User: The target is a HAD family hydrolase from the TACK group.

Target sequence: MIKAVFVDFWRTLVAPRVSEDEYFAFRAKCLAEALMEFGYTFDFNRVLSAHKSSRRICDAVRESYFIEVPLDLELKVFLSLLDVYERGQNFMASLRNAYMRPLFNLTSTVDGAYSFLKNVRGMGFMVGLISNVYTDLEVFDVLKRYGLYDFFDSMVLSCIVGFRKPRSDIFKFALNSLHVNPDEAVMVGDDYNADIMGALNIGMKAIWFTNDHSVEYPFKADNFNSILNIIVDFSRNHHSLPSS

Starting binder: MPEIERLLREALRRAFGFSDEEAEDKVRRFREFLRNLDDLTPREYVQAFILFFVINDGVDYDPFEDLLR

This is the structural model for those sequences.
């Protein structure tokens, strides 16, 4: 019997309204402005290049063993690529704010996300968040801004736990936070490897939020009404679909 | 970057007390990791090395960077 629904954050509940290139350029602009306020002036293309390089390095490290690289370490890499070695609390806080500004300025909720969370709770399921993120407070603040925060009974973030999806550690933390067994829980997310394979590997059910047809997986949908129907079908069936 | 790799191996031994065997193993693991990254400048290479060990082995970033600056 399903008791809990776990949901991904990025590109499942909240997504960018702009291209990846525009998102990166806007963040680089914000970082350049924060640098200038502390007396560091660089050509924009140098800041953009350092930002892209630090992200590429950090993402490679994140994907090697799925241990999270928190934002402060990524910012230190970024600053070091610019030959900036200031590490004062106010300076670093300004850079964290600048780095996270696109989350507040360039995103919106995914269509149907609010109604989905409301309906899942209305059906008596517990609701949890499982997200690969570099910072916690800004994610909480954006969820509050979008009116989604209060739907969650638990929020499990990789920057707090230290491990990223698809690694089993983060899913175990999530299951324990709601006192549910894996076969009593459903993961809903957009990333096949991180969300779907990660959940399946620990014995959870999983629903892929996607319009991708290149990977064979039976429990996928591109809209939340269809996802909700799949959750209801899982909850009505006493038998596992398919056997693990 | 063999010369940078040699300096980084020596830094692991001198500054953090790793044995020759431990330092060689860490450099080997980093070399395998580098297959995921290409066309690094020397500065990017040093940063990737520092970050890899900070995250995977619990080495402190700031002292390690200070040593290699």
């Amino acid at each position: 019997m399903i008791k809990a629904v776990f949901v991904d954050f990025w590109r499942t509940l909240v997504a960018p309204r702009v291209s990846e290139d525009e998102y990166f350029a806007f963040r680089a602009k914000c970082l350049a402005e924060a640098l200038m306020e502390f007396g560091y002036t660089f050509d924009f293309n140098r800041v953009l290049s350092a930002h892209k390089s630090s992200r590429r390095i950090c993402d490679a490290v994140r994907e090697s063993y799925f241990i999270e690289v928190p934002l402060d370490l990524e910012l230190k890499v970024f600053l070091s690529l610019l030959d900036v070695y200031e590490r004062g609390q106010n300076f670093m806080a300004s850079l964290r704010n600048a780095y996270m500004r696109p989350l507040f300025n360039l995103t919106s909720t995914v269509d149907g996300a609010y109604s989905f969370l409301k309906n899942v709770r209305g059906m008596g399921f517990m609701v949890g968040l499982i997200s690969n993120v570099y910072t916690d407070l800004e994610v909480f603040d954006v969820l509050k801004r979008y009116g989604l925060y209060d739907f969650f009974d638990s929020m499990v973030l990789s920057c707090i736990v230290g491990f990223r999806k698809p690694r089993s550690d983060i899913f175990k933390f999530a299951l324990n936070s709601l006192h549910v067994n894996p076969d009593e829980a459903v993961m809903v997310g957009d990333d096949y490897n991180a969300d779907i394979m990660g959940a399946l590997n620990i014995g959870m059910k999983a629903i892929w939020f996607t319009n991708d047809h290149s990977v064979e997986y039976p429990f996928k949908a591109d809209n939340f009404n269809s996802i909700l129907n799949i959750i209801v079908d899982f909850s009505r069936n006493h038998h596992s679909l398919p056997s693990s | 970057m063999p010369e940078i790799e040699r300096l980084l191996r020596e830094a692991l031994r001198r500054a953090f007390g790793f044995s020759d065997e431990e330092a060689e193993d860490k450099v080997r693991r980093f070399r395998e990791f580098l297959r995921n990254l290409d066309d690094l400048t020397p500065r990017e290479y040093v940063q990737a090395f520092i970050l890899f060990f900070v995250i995977n082995d619990g080495v402190d970033y700031d002292p390690f960077e200070d040593l290699l600056r």

Model: Nothing here is measured in a lab: every structure and every outcome is a computational prediction.

User: In the first round, would the binder with Q47→E/L51→F bind better or worse?

Model: Far worse, by prediction, with no reliable placement on the target. Binder Q47 originally touches target S80 and L81, while L51 nestles among target I57, C58, V61, V69, L73 and V77. A bulky ring may crowd that hydrophobic patch, but the new charge could also be responsible. The starting design remains the parent.

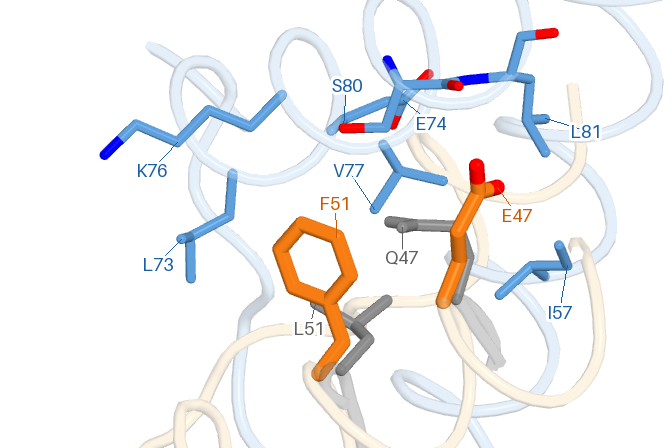
Q47→E/L51→F overlaid on the parent's pose near target I57, L73, V77, S80 and L81, with old side chains gray, new ones orange and target residues blue. Only one of the repeated predictions is pictured each time, with dashes for its possible hydrogen bonds; the description keeps to bonds found in a majority of the models.

User: Is there any binding benefit from L37→W?

Model: None; it is a large predicted liability. Tryptophan keeps leucine's contacts with target R56 and A60 and adds I57, but binder D38 loses its backbone hydrogen bond to R56. The larger ring may disturb this binder loop.

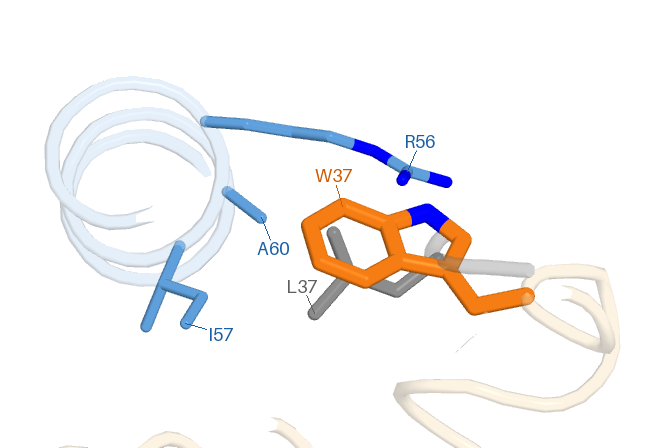
L37→W beside target R56, I57 and A60.

User: How does F33→L/E44→S alter recognition of the target?

Model: Predicted recognition worsens sharply, leaving the binder's position uncertain. In the parent, F33 covers target A60, V61 and S64, while E44 hydrogen-bonds to target S53 and touches I57. Both replacements are smaller and may fall short of these partners.

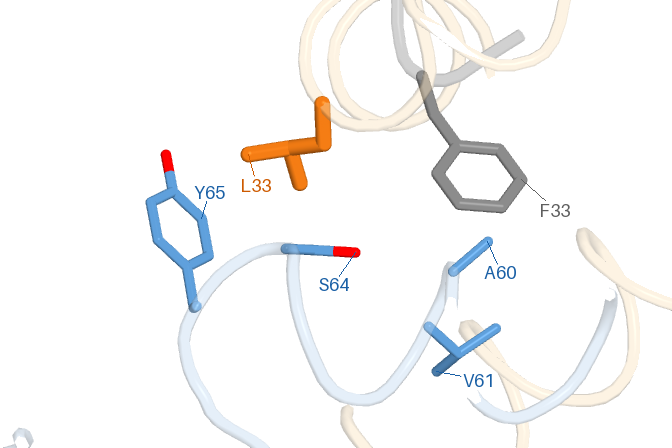
F33→L near target A60, V61, S64 and Y65.

User: Does F52→D/D62→E make the binder less effective?

Model: Yes, much less in the prediction. F52 only grazes the target, whereas D52 hydrogen-bonds to target Y65, and E62 preserves the salt bridge to target K76. However, binder L51 loses target V69. Replacing a ring with a charge might unsettle the helix, though neither substitution is tested alone.

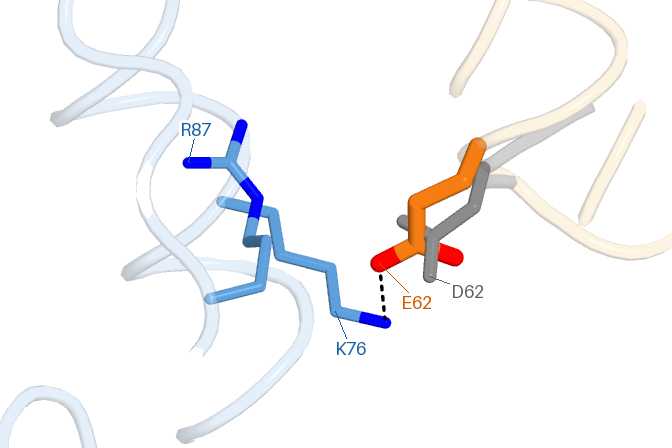
D62→E with target K76 and R87.

User: Would the R69→Q variant bind better or worse than the parent?

Model: It is predicted to bind worse. Both side chains lie against target Y85, so the contacts don't explain it. Arginine's positive charge may suit the aromatic ring better.

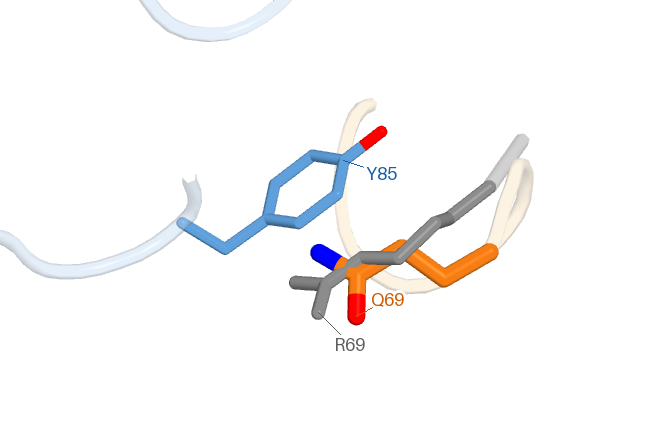
R69→Q beside target Y85.

User: Does binding gain anything from N56→L/Y61→E?

Model: No, the modelled loss is large. L56 still touches target Y65. Binder Y61 rests against target L73 and K76 and hydrogen-bonds to S80, but glutamate keeps only K76, forming a salt bridge. Binder D62 loses its own bridge to K76, and binder E65 loses target S80 and Y85. The new acid may compete with its neighbours, though L56 could contribute too.

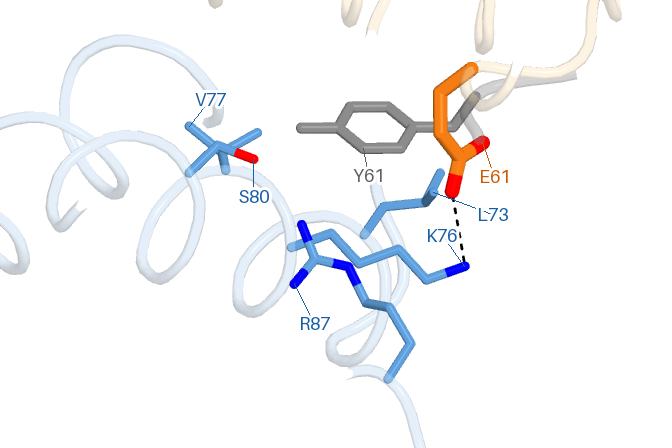
Y61→E near target L73, K76, V77, S80 and R87.

User: What does I55→V do to recognition?

Model: Predicted recognition is about the same. Valine retains isoleucine's contacts with target V61, I67 and V69, suggesting that a slightly smaller branched hydrophobe suffices. The parent keeps I55.

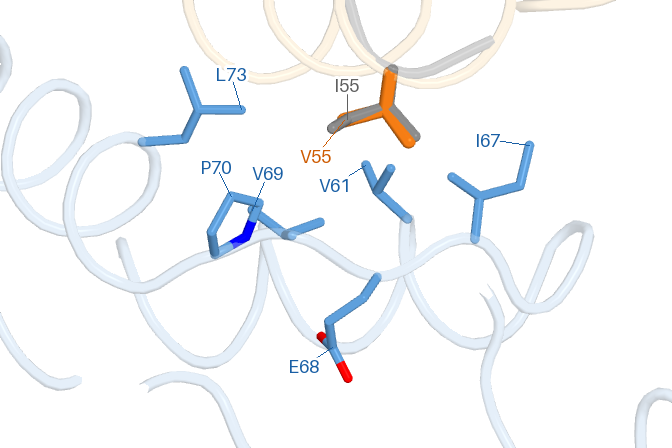
I55→V among target V61, I67, V69 and L73.

User: Is the binder less effective with I55→T/Y61→R?

Model: Yes, far less by prediction, and no dependable complex emerges. Threonine would bring a hydroxyl to the target's hydrophobic V61, I67 and V69, while arginine replaces the ring beside target L73 and K76. This round cannot separate the two.

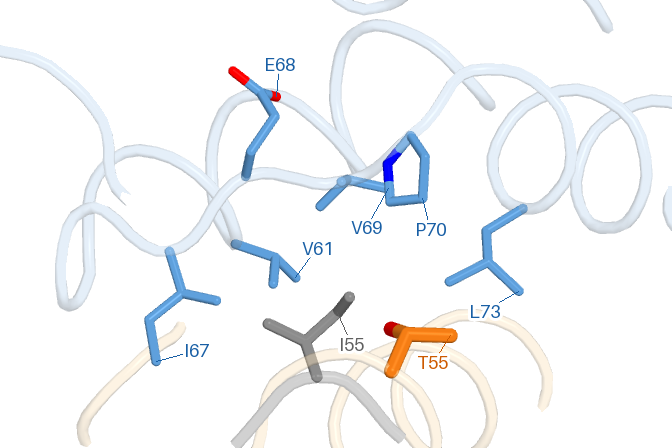
I55→T overlaid on the parent's pose near target V61, I67 and V69.

User: Would Y61→R alone bind better or worse?

Model: Far worse in the model, again without a trustworthy pose. Arginine probably replaces tyrosine's flat surface poorly and may be repelled by target K76. It is enough to account for the previous result, so threonine's effect stays unknown.

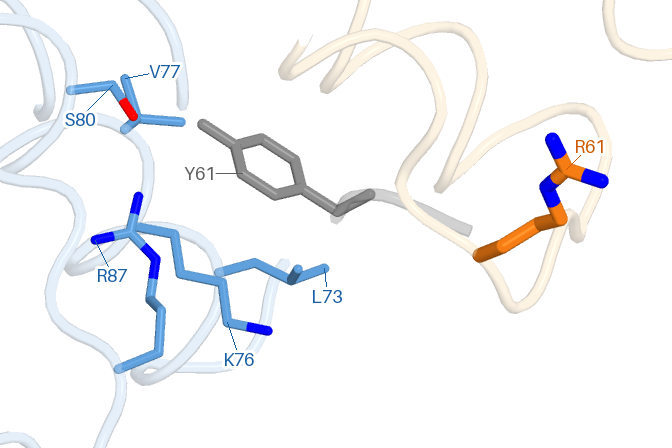
Y61→R overlaid on the parent's pose near target L73, K76 and S80.

User: Is there any benefit from Q47→Y/R69→I?

Model: None; predicted binding drops steeply and the docking becomes uncertain. Tyrosine may be too large for glutamine's place by target S80 and L81, and isoleucine removes the positive charge beside target Y85. Either could matter.

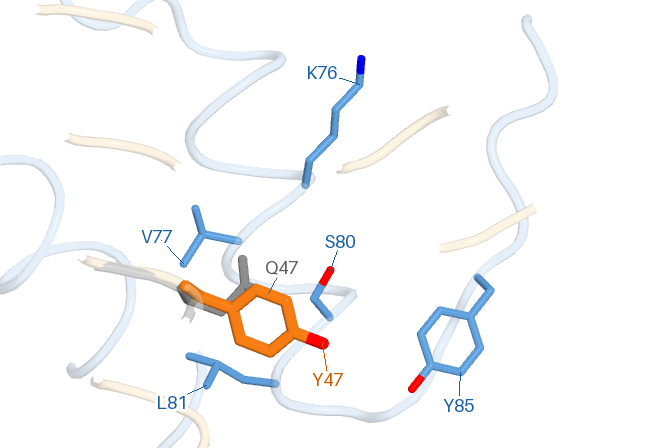
Q47→Y near target V77, S80, L81 and Y85.

User: How does Q47→N/F52→G affect recognition?

Model: Modelled recognition is much poorer, and the binder shifts. N47 touches target I57 instead of S80 and L81, and G52 only brushes target V61. Binder F33, D38 and R43 lose their respective contact with A60, backbone hydrogen bond to R56 and contact with L81. Asparagine's shorter reach or glycine's tendency to loosen helices could be the cause.

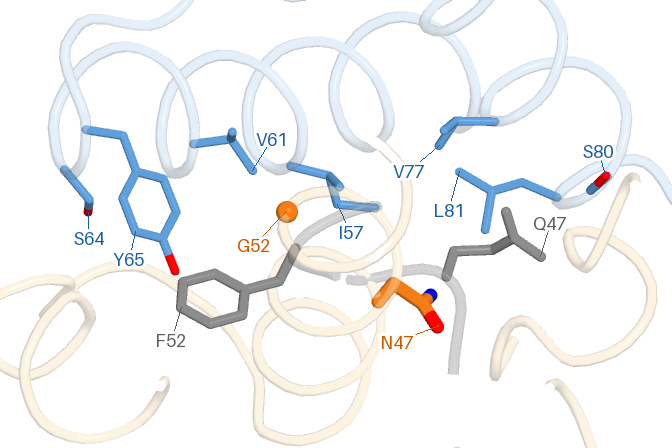
Q47→N/F52→G with target I57, V61, Y65, S80 and L81.

User: Does A48→V leave the binder less effective?

Model: Yes, the predicted decline is large, with no convincing placement. Alanine sits against target I57, where there is probably too little room for a branched side chain.

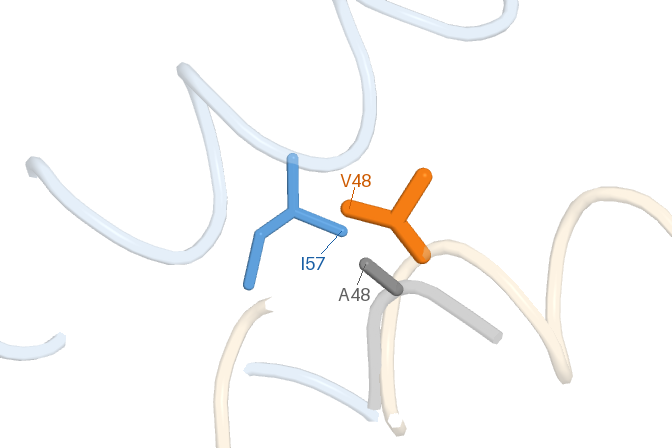
A48→V beside target I57.

User: Would R43→K bind better or worse than the parent?

Model: Better, according to the prediction. Lysine keeps arginine's contact with target L81 and salt bridge to D83, while binder D62 gains a bridge to target R87. The slimmer side chain may let the interface settle more favorably. This variant becomes the parent.

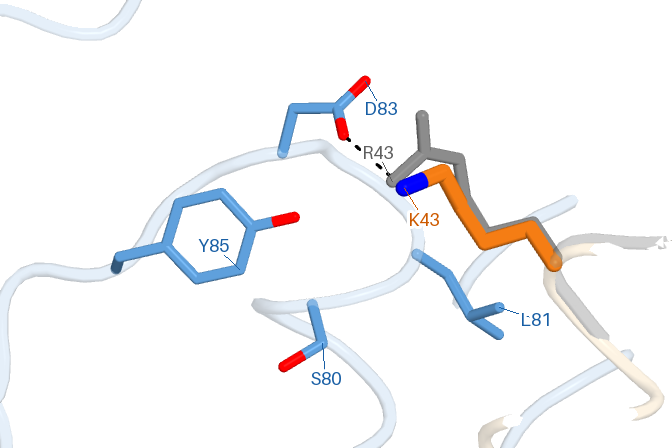
R43→K near target S80, L81, D83 and Y85.

User: Any binding benefit from N56→Q/Y61→F?

Model: No, it carries a heavy predicted cost. Q56 still meets target Y65, and F61 touches target L73, K76 and V77. But tyrosine's hydrogen bonds to target S80 and the K76 backbone vanish, and binder Q47 loses target V77. Either the missing hydroxyl or the longer glutamine may be responsible.

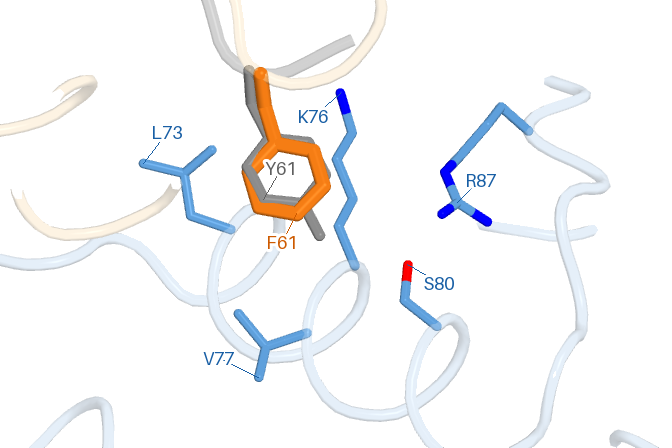
Y61→F near target L73, K76, V77 and S80.

User: How does V54→A/E65→D change recognition?

Model: Predicted recognition improves. Alanine gives up valine's contact with target L73. Aspartate keeps the hydrogen bond to target S80 and salt bridge to R87 but leaves Y85. Binder Y61 gains target V77 and loses its S80 hydrogen bond, and binder D62 loses its R87 bridge. Smaller side chains may allow closer seating, but neither can be credited alone. Both join K43 in the parent.

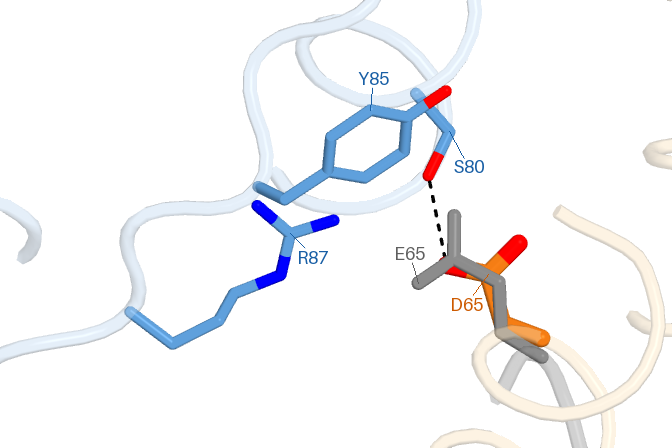
E65→D with target S80, Y85 and R87.

User: On this parent, does N56→Q/Y61→F make the binder less effective?

Model: Yes, far less in the prediction, now with no reliable pose. Here binder Y61 touches target L73, K76 and V77 without those earlier hydrogen bonds, so their loss is an incomplete explanation. Glutamine beside target Y65 may contribute. The parent stays.

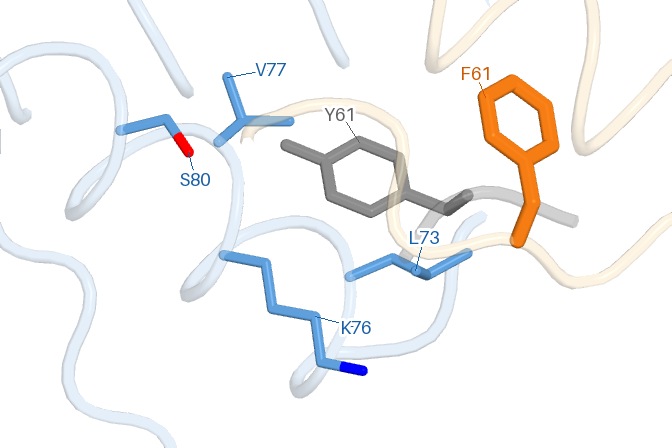
Y61→F overlaid on the parent's pose near target L73, K76, V77 and S80.

User: Which design is best overall?

Model: The one carrying R43→K/V54→A/E65→D. It has a confidently modelled interface and is predicted to bind far better than the start.

Final binder: MPEIERLLREALRRAFGFSDEEAEDKVRRFREFLRNLDDLTPKEYVQAFILFFAINDGVDYDPFDDLLR

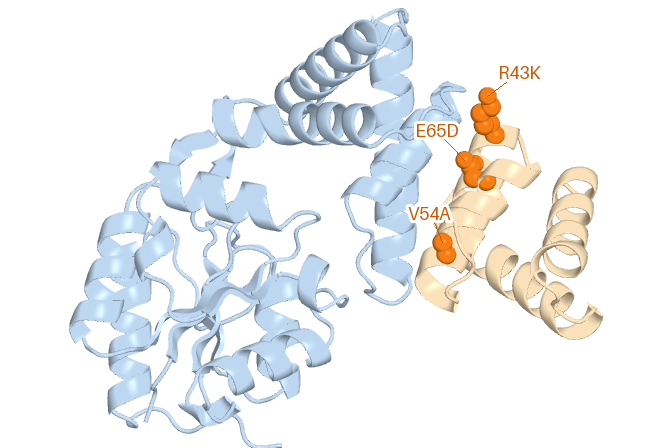
The final complex, with the target pale blue, the binder pale orange and side chains that differ from the start as orange spheres.

User: What does this target want from a binder?

Model: The predictions favor a snug hydrophobic centre. Binder L51 and I55 cover the target patch around V61, V69 and L73, with valine tolerated at 55. Small A48 fits against target I57, F33 and L37 flank target A60, and Y61 rests on target L73, K76 and V77.

Around that centre, they favor complementary polar groups: binder D38, D62 and D65 facing target R56, K76 and R87, respectively, K43 facing target D83, E44 bonding to target S53, and R69 beside target Y85. Binder Q47, F52 and N56 are sensible to retain, though they change only in pairs, and A54 is supported only together with D65.

The clearest things to avoid in the binder are tryptophan at 37, valine at 48, arginine at 61 and glutamine at 69. Every variant lacking Y61 fares much worse in prediction, and an added contact alone is no guarantee of a better fit.